Scientist: The target is the DUF4325 domain-containing protein from Anaerostipes hadrus, numbered straight along the chain: MMIQLKSFTKDAASRTKGLQLKTKLEHAIKEERNISVDFDGIDKFASPFFNNSFSALGIQYGFGTIEKIELLNISDNGKLVFDSSIENAKFLTMVKKSPLPL
The starting binder is a nanobody, numbered the same way: EVQLVESGGGLVQPGGSLRLSCAASGFTDNNGLMSWVRQAPGKGLEWVSYILELTGFTNYADSVKGRFTISRDNSKNTLYLQMNSLRAEDTASYYCARIDMDDFGLVVWGQGTLVTVSS

Computed backbone of the complex, before any changes:
Amino acid sequence: MMIQLKSFTKDAASRTKGLQLKTKLEHAIKEERNISVDFDGIDKFASPFFNNSFSALGIQYGFGTIEKIELLNISDNGKLVFDSSIENAKFLTMVKKSPLPL
Amino acid sequence: EVQLVESGGGLVQPGGSLRLSCAASGFTDNNGLMSWVRQAPGKGLEWVSYILELTGFTNYADSVKGRFTISRDNSKNTLYLQMNSLRAEDTASYYCARIDMDDFGLVVWGQGTLVTVSS
């Protein structure tokens, strides 16, 4: 299943659009489908979008599941924001014991 | 002003049960991650359990799975940790935390409540 972001949003920057993507991805995950997300036409990125989509799903379904999702046509900046969101979510859930406080 | 206030800690015998509460106030939405984190004397922080406020999804550390239950009462804006079959190794200060899903840098901590499991 391929989800084209430009079909429902102009950017990848807000909680609201992140939650919309989360709903679409969650449906595809529950159907055990191969998933790709197409970022073509998207040039604005911010943490609330990724926190409330990919990272929220990683928290709920495991980050291994999220790693199977293919990201298409994402800019270098978009990839950095995505990676930062995922790394922070992994750290905050402390799947591995850490001496540092949250 | 946002606050988390833990209560319910105390001295309990091995095999006993205890219920911790975390009263939340001042938060403007329900899109957070609430968690219990503990620190045994002289040790680092250990994650115990979390709940996603929006969906109610829960998860547990292996060390407490099957013995502890996290829950939330939305009407009272209160997080709970039911601890059963307590062991000496569960002795720790227990902290409640809430992470904002819009900004992972926004974390609010409670002051902690001490649980001592001892004969």
């Amino acid at each position: 299943m391929m989800i084209q972001l430009k079909s429902f949003t102009k950017d990848a920057a807000s909680r609201t659009k992140g939650l919309q993507l989360k709903t679409k991805l969650e449906h595809a995950i529950k159907e055990e489908r191969n998933i790709s997300v197409d970022f073509d036409g998207i040039d604005k990125f911010a943490s609330p979008f990724f926190n409330n989509s990919f990272s929220a799903l990683g928290i709920q379904y495991g980050f291994g599941t999220i790693e199977k999702i293919e990201l298409l046509n994402i800019s270098d900046n978009g990839k950095l924001v995505f990676d930062s969101s995922i790394e922070n979510a992994k750290f905050l859930t402390m799947v591995k014991k850490s001496p540092l406080p949250l | 002003e946002v606050q988390l206030v833990e209560s319910g800690g105390g001295l309990v015998q091995p095999g006993g049960s205890l219920r911790l509460s975390c009263a939340a106030s001042g938060f403007t939405d329900n899109n957070g991650l609430m968690s219990w984190v503990r620190q045994a004397p002289g040790k680092g922080l250990e994650w115990v359990s979390y709940i996603l406020e929006l969906t109610g999804f829960t998860n547990y550390a292996d060390s407490v799975k099957g013995r502890f239950t996290i829950s939330r009462d939305n009407s009272k804006n209160t997080l709970y940790l039911q601890m059963n079959s307590l062991r000496a190794e569960d002795t720790a200060s227990y902290y409640c935390a809430r992470i904002d899903m819009d900004d992972f840098g926004l974390v609010v901590w409670g002051q902690g409540t001490l649980v001592t499991v001892s004969s």
Everything we discuss, structures and outcomes alike, is computed from predicted complexes judged at their interface, not measured.

Scientist: The first candidate carries two edits, Asn31 to Tyr in CDR1 and Tyr50 to Thr in CDR2. What do the old residues do?

Colleague: The binder's Asn31 lies against the target's Arg15 and hydrogen-bonds to Asn52. Tyr50 rests on Ile59 and Thr93, and its side chain hydrogen-bonds to the backbone of Ile59. With both replaced, the candidate ranks worse. Tyr31 still covers Arg15 but loses the bond to Asn52, while Thr50 only grazes Ile59. The binder's Asn59 now bonds to the Ile59 backbone, yet Asp29 loses its salt bridge with Arg15. Threonine is probably too small to replace tyrosine's contact, though the pair can't be separated. The parent stays the starting design.

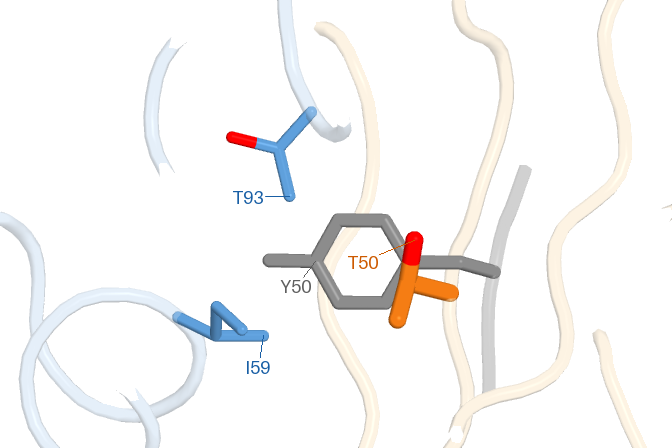
Tyr50 to Thr in close-up, with the old side chain gray, the new one orange, and the target's Ile59 and Thr93 blue. Only one of the repeated predictions is pictured each time, with dashes for its possible hydrogen bonds; the text follows the consensus of the predictions, so the two can differ.

Scientist: Next, a single edit in CDR2: Leu52 to Ile. The leucine sits against the target's Ile59. Does the isomer serve as well?

Colleague: No, it is predicted to be damaging. Ile52 still meets Ile59, and the binder's Asp102 even gains contact with Pro48 and a hydrogen bond from its backbone to Asn51. The listed contacts don't explain the loss. The parent is unchanged.

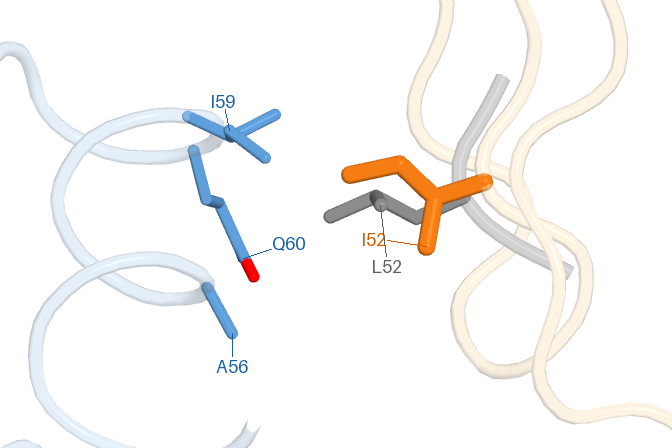
Leu52 to Ile, shown with the target's Ala56, Ile59 and Gln60.

Scientist: Then Asn31 to Lys, together with Phe104 to Ile in CDR3. Asn31 has the Arg15 and Asn52 contacts you described. And Phe104?

Colleague: It fills a patch formed by the target's Asn51, Ser55, Asn88, Ala89 and Leu92. The double edit is far less likely to bind, by the model, and the prediction doesn't settle on a placement that would let us read new contacts. Lysine would bring positive charge towards Arg15, and isoleucine lacks phenylalanine's aromatic ring; either could contribute. Neither edit is kept.

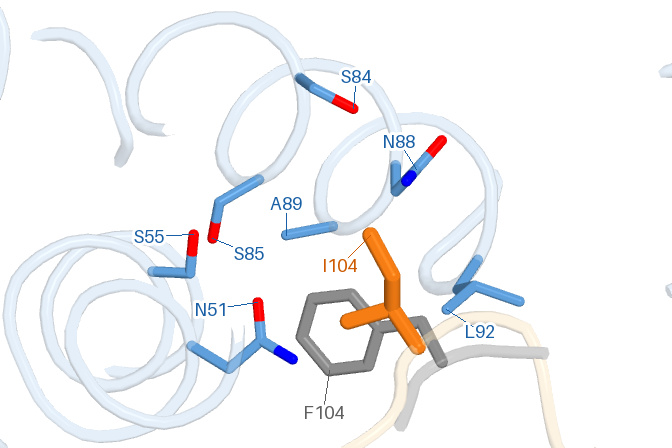
Phe104 to Ile, with the variant laid onto the earlier design's pose, near the target's Asn51, Ser55, Ser84, Ser85, Asn88, Ala89 and Leu92.

Scientist: What about Phe57 to Tyr in CDR2 with Val107 to Thr in CDR3? Phe57 covers the target's Gln60, and Val107 makes only slight contact with Leu92.

Colleague: The modelled interface deteriorates. The pose is again too uncertain to read contacts from. Both edits add a hydroxyl to a nonpolar side chain, which may suit these spots poorly, but the model can't say which one matters. The starting design remains the parent.

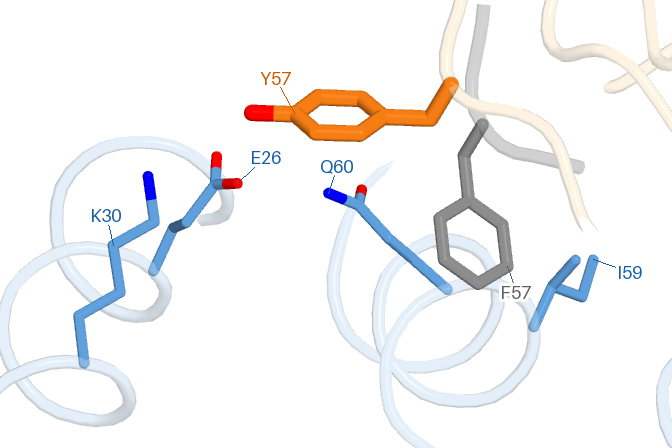
Phe57 to Tyr, drawn with the target's Glu26, Lys30, Ile59 and Gln60.

Scientist: Now Asn30 to Asp, alone, in CDR1. Asn30 has no lasting contact with the target.

Colleague: This edit is predicted to be advantageous. Asp30 forms a salt bridge with the target's Arg15, next to the one Asp29 already makes. Swapping a neutral side chain for a negative one beside an arginine is a likely reason. Asp30 is carried forward, and this candidate becomes the parent.

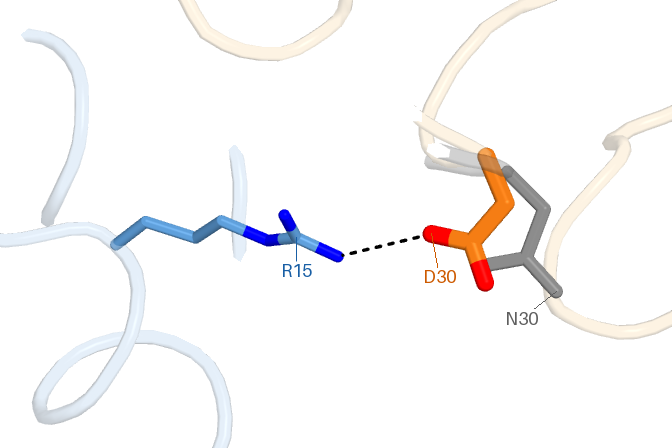
Asn30 to Asp, facing the target's Arg15.

Scientist: On that parent, Leu54 to Gln in CDR2. The leucine touches the target's Leu19. Does a polar side chain work there?

Colleague: Not by itself: the edit is predicted to destabilize the complex strongly. Gln54 has no placement we can trust, so its contacts stay unknown. Losing a nonpolar partner for Leu19 may be part of the cost. Leu54 stays.

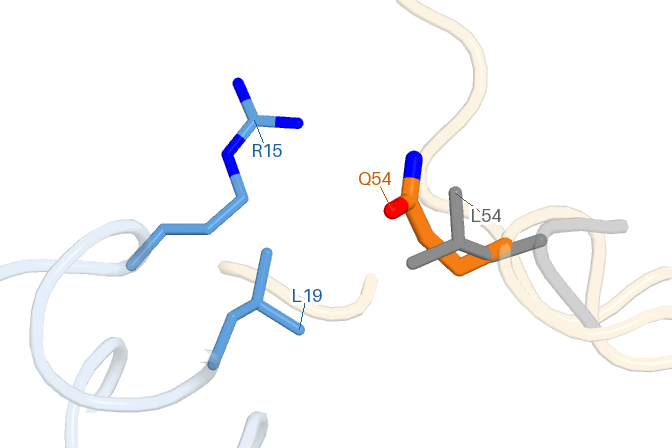
Leu54 to Gln, with the target's Arg15 and Leu19.

Scientist: Suppose the same Leu54 to Gln comes with Leu33 to Ile in CDR1, where Leu33 rests on the target's Ile59?

Colleague: That pair also ranks worse than the parent, though not by as much as the glutamine alone. Ile33 only skims Ile59, and Gln54 finds no lasting partner. Met101 also loses a hydrogen bond from its backbone to Asn52. Fewer contacts fit the poorer result, but the two edits can't be given separate shares of it. Neither is kept.

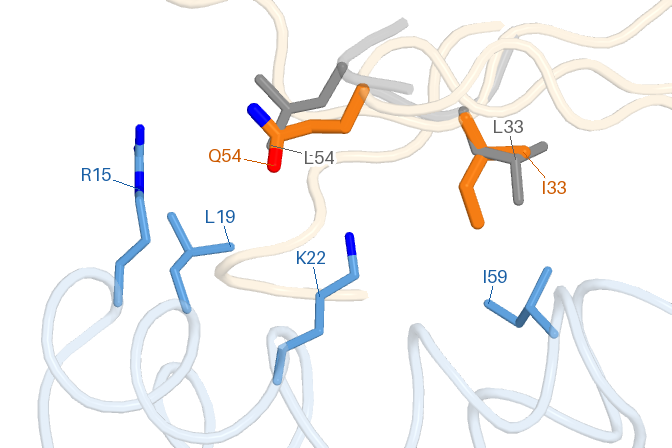
Leu33 to Ile and Leu54 to Gln, with the target's Arg15, Leu19, Lys22 and Ile59.

Scientist: Phe104 to Thr, on its own this time. The phenylalanine still fills the patch around Asn88 and Leu92.

Colleague: It is far less likely to bind, by the model. Thr104 makes only light contact with Ser47, Asn51 and Asn88. Ser35 gains a hydrogen bond to the backbone of Leu92, and Ile99 and Met101 pick up contacts with Asn88 and Asn51, but these don't make up for it. Threonine is probably too small to fill the space. Phe104 stays in the parent.

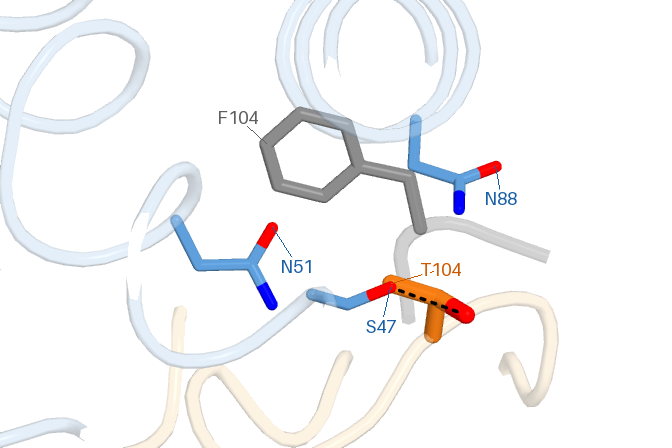
Phe104 to Thr, with the old binder laid onto the new pose, near the target's Ser47, Asn51 and Asn88.

Scientist: Here is Leu54 to Gln again, now with Gly32 to Ala in CDR1. Gly32 has no lasting target contact, and Leu54 still touches Leu19.

Colleague: This pair is predicted to stabilize the complex. Gln54 now hydrogen-bonds to the target's Asn52, a polar match that may help, although Leu52 loses its contact with Ile59. Ala32 doesn't touch the target, so the contacts don't show what it adds, and it is never tried alone. What we can say is that the glutamine does well here and badly without the alanine. Both edits join Asp30 in the new parent.

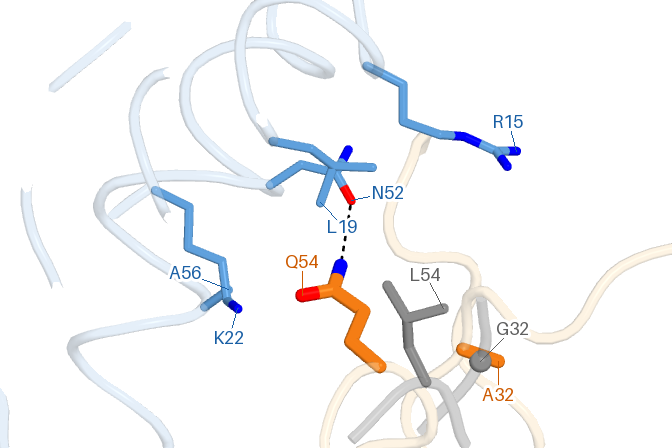
Leu54 to Gln and Gly32 to Ala, with the target's Arg15, Leu19, Lys22, Asn52 and Ala56.

Scientist: Next come Phe57 to His and Phe104 to Ala. Phe57 covers Gln60, and Phe104 fills its usual patch.

Colleague: The candidate ranks far worse, and the binder shifts on the target. His57 moves to Ile59, while Ala104 has only a light touch on Ser47. Asp29 loses its salt bridge with Arg15, and Trp109 leaves Leu102. Alanine probably leaves much of the phenylalanine's space empty, though the histidine may share the blame. The parent holds.

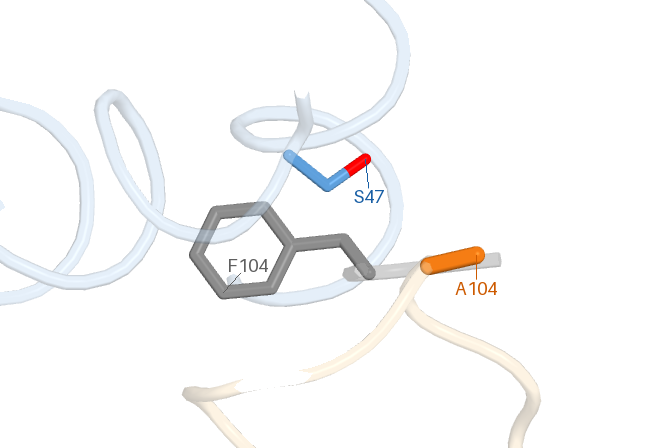
Phe104 to Ala, with the old binder laid onto the new pose, near the target's Ser47.

Scientist: Tyr50 to Val with Asp102 to Glu in CDR3? Tyr50 has its contacts with Ile59 and Thr93. Asp102 makes a salt bridge with Arg15 and a hydrogen bond to Asn52.

Colleague: Together they are predicted to be severely damaging. Glu102 keeps the salt bridge and reaches Pro48, but its bond to Asn52 is gone, as is the one from Asn31. Val50 makes only weak contact with Ile59 and Thr93. Keeping the negative charge is evidently not enough, perhaps because valine is so much smaller than tyrosine. Neither edit is carried forward.

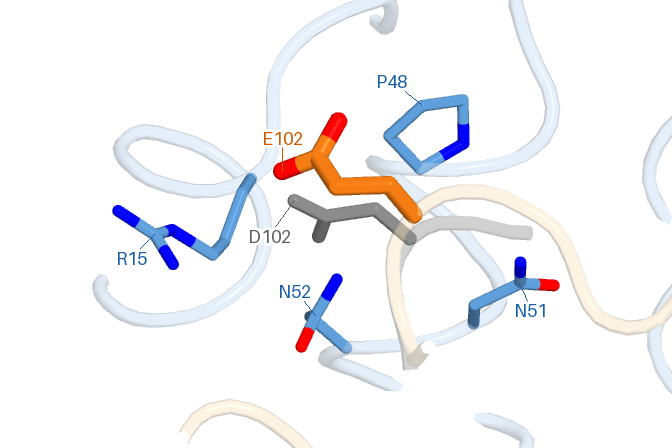
Asp102 to Glu, with the target's Arg15, Pro48, Asn51 and Asn52.

Scientist: And Asp102 to Thr with Phe104 to Leu? That changes the Arg15 partner and the patch filler at once.

Colleague: The modelled interface deteriorates sharply, without a pose clear enough to show new contacts. Threonine can't supply the negative charge for Arg15, and leucine has no aromatic ring. Either loss could matter, and the pair doesn't separate them. The parent keeps Asp102 and Phe104.

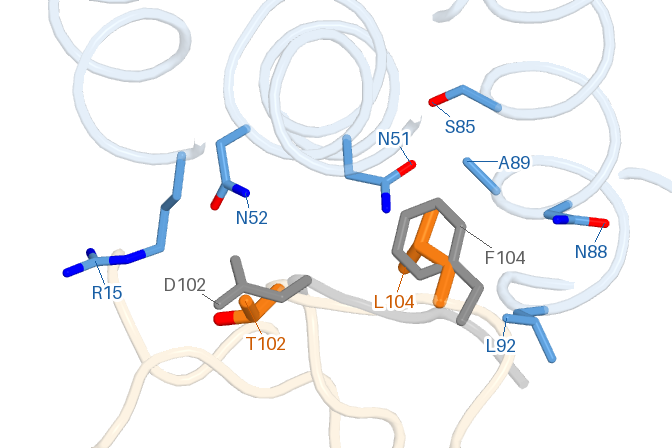
Phe104 to Leu and Asp102 to Thr, with the target's Arg15, Asn51, Asn52, Ser85, Asn88, Ala89 and Leu92.

Scientist: Try Asn31 to Ser and Tyr50 to Ala, two cuts in size. Asn31 serves Arg15 and Asn52; Tyr50 serves Ile59 and Thr93.

Colleague: Binding is predicted to be much weaker. Ser31 stays on Arg15 and hydrogen-bonds to it, but no longer to Asn52. Ala50 has no lasting contact at all, and Trp47 covers Thr93 instead. The missing bulk at position 50 is a plausible reason, though the serine can't be cleared. The parent is unchanged.

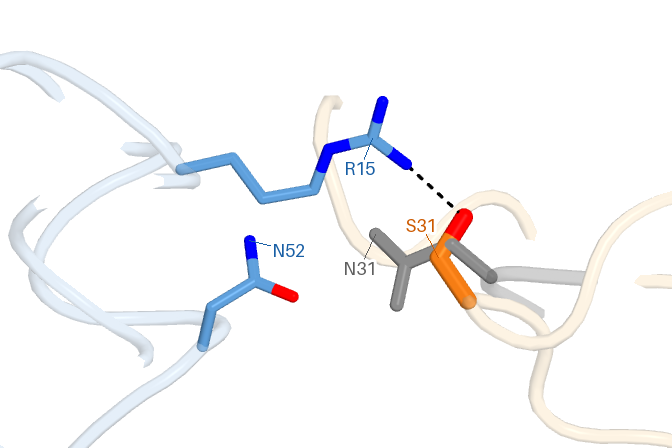
Asn31 to Ser, with the target's Arg15 and Asn52.

Scientist: Phe104 to Arg, alone. Could a long, charged side chain hold the patch that phenylalanine fills?

Colleague: It ranks worse. Arg104 makes only passing contact with Ser47 and Asn88. Leu33 gains contact with Leu92 and Thr93, and Ser35 bonds to the Leu92 backbone, but Asp29 loses its salt bridge with Arg15. A positive charge is probably a poor substitute for a nonpolar ring here. Phe104 remains.

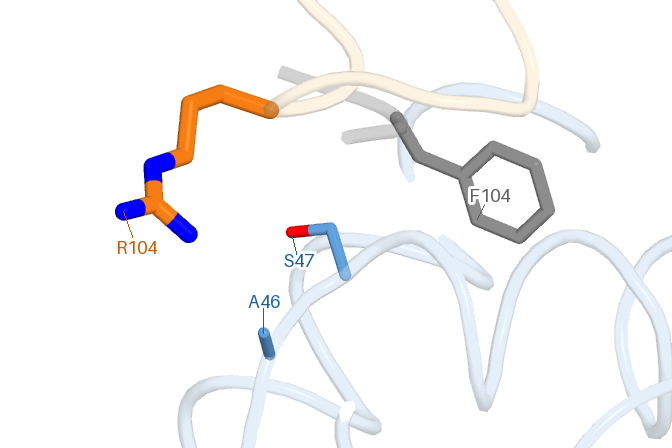
Phe104 to Arg, with the old binder laid onto the new pose, near the target's Ala46 and Ser47.

Scientist: Leu33 to Ile returns, now with Thr55 to Ser in CDR2. Leu33 rests on Ile59, and Thr55 hydrogen-bonds to the target's Gln60.

Colleague: The modelled interface improves. Ile33 keeps its place on Ile59, and Ser55 keeps the bond to Gln60. Elsewhere, Leu52 regains Ile59 and Gln54 adds a hydrogen bond to Lys22, while the Met101 backbone loses its bond to Asn52. Both edits conserve the chemistry of the old residues, and the added contacts may explain the gain, but neither edit can claim it alone. Both enter the parent, alongside Asp30, Ala32 and Gln54.

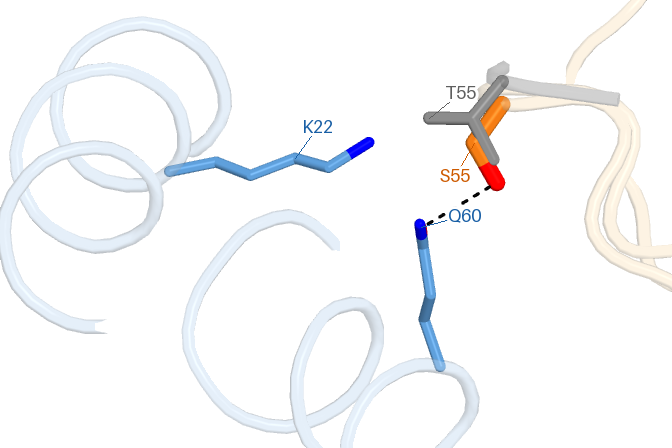
Thr55 to Ser, with the target's Lys22 and Gln60.

Scientist: From there, Ile33 to Ser with Tyr50 to Phe. Ile33 sits on Ile59; Tyr50 touches Ile59 and Thr93.

Colleague: This candidate is far less likely to bind, by the model. Ser33 has no lasting contact. Phe50 keeps Ile59 but not Thr93, and Gln54 loses its bonds to both Lys22 and Asn52. A small polar serine is a likely misfit beside isoleucine, though losing the tyrosine's hydroxyl may matter too. The parent keeps Ile33 and Tyr50.

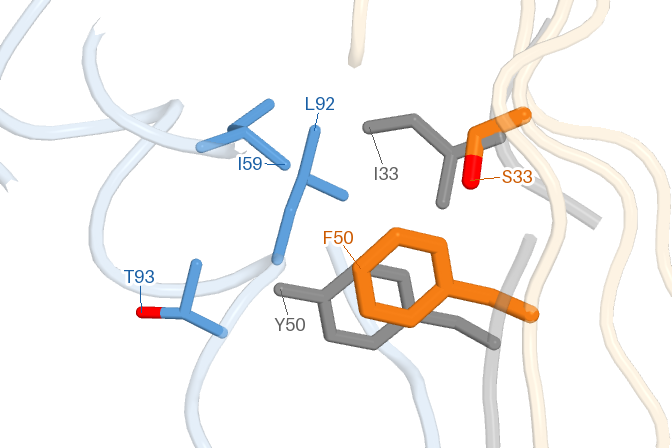
Tyr50 to Phe and Ile33 to Ser, with the target's Ile59, Leu92 and Thr93.

Scientist: What if the charge moves, with Asn31 to Asp and Asp102 to Lys? Asp102 now touches Pro48 as well as holding Arg15 and Asn52.

Colleague: The swap is predicted to destabilize the complex badly. Asp31 does form a salt bridge with Arg15, but Lys102 keeps only the Pro48 contact, and Gln54 loses Asn52. A lysine near Arg15 probably repels it, and the new aspartate doesn't compensate. Neither edit is kept.

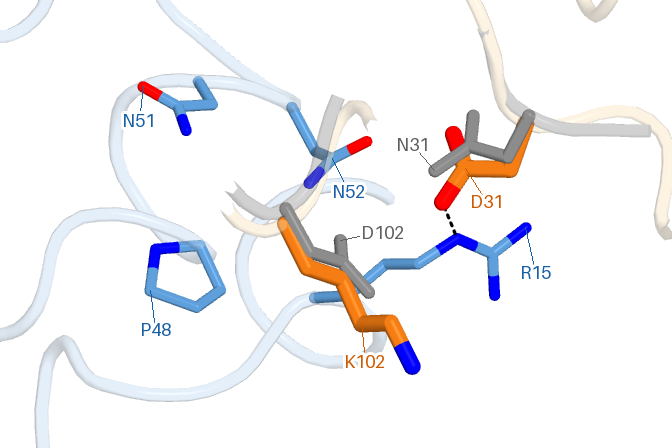
Asp102 to Lys and Asn31 to Asp, with the target's Arg15, Pro48, Asn51 and Asn52.

Scientist: And Gln54 to Ile with Asp102 to Ala? Gln54 hydrogen-bonds to Lys22 and Asn52.

Colleague: It ranks far worse. Ile54 settles on Leu19, and Ala102 keeps Pro48 and gains a backbone hydrogen bond to Asn51. But the side-chain bonds to Lys22 and Asn52 are gone, and so is the salt bridge with Arg15. Those polar losses are the likely reason, without a way to divide them. The parent stands.

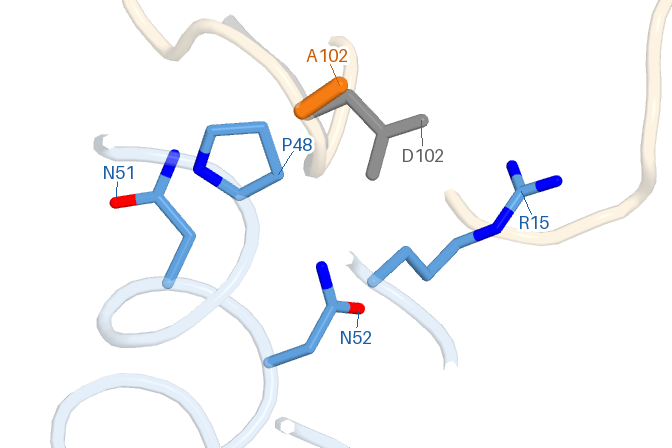
Asp102 to Ala, with the target's Arg15, Pro48, Asn51 and Asn52.

Scientist: So which design comes out on top?

Colleague: The parent with Asp30, Ala32, Ile33, Gln54 and Ser55, which is predicted to be far better than the start. Its sequence is: EVQLVESGGGLVQPGGSLRLSCAASGFTDDNAIMSWVRQAPGKGLEWVSYILEQSGFTNYADSVKGRFTISRDNSKNTLYLQMNSLRAEDTASYYCARIDMDDFGLVVWGQGTLVTVSS

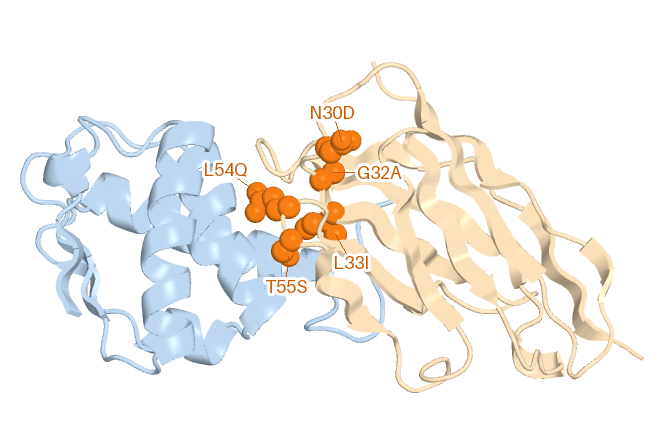
The whole final complex, with the target pale blue, the binder pale orange, and the side chains that differ from the start as orange spheres.

Scientist: What does this target want from a binder, then?

Colleague: The predictions favor negative charge around the target's Arg15. Asp29 and Asp102 both bridge to it in the final model. Asp30 does so when introduced, though that bridge isn't among the final contacts. Every replacement of Asp102 ranks far worse, even glutamate, but always with a second edit. Asn31, which touches Arg15 and Asn52, also has no successful replacement, again only in pairs.

The patch around Asn88, Ala89 and Leu92 favors phenylalanine at 104. Threonine and arginine each fail there alone, so avoid small, polar or charged side chains; alanine, leucine and isoleucine fail too, but in company.

Around Ile59, keep nonpolar contact: leucine at 52, where isoleucine alone ranks worse, and isoleucine at 33, which does well beside Ser55. Tyrosine at 50 and phenylalanine at 57 look worth keeping, though their replacements are only tested in pairs.

At the polar edge, Gln54 can bond to Lys22 and Asn52, and Ser55 to Gln60. Treat Gln54 with care: it is predicted to help with Ala32 present, and to hurt in both candidates without it.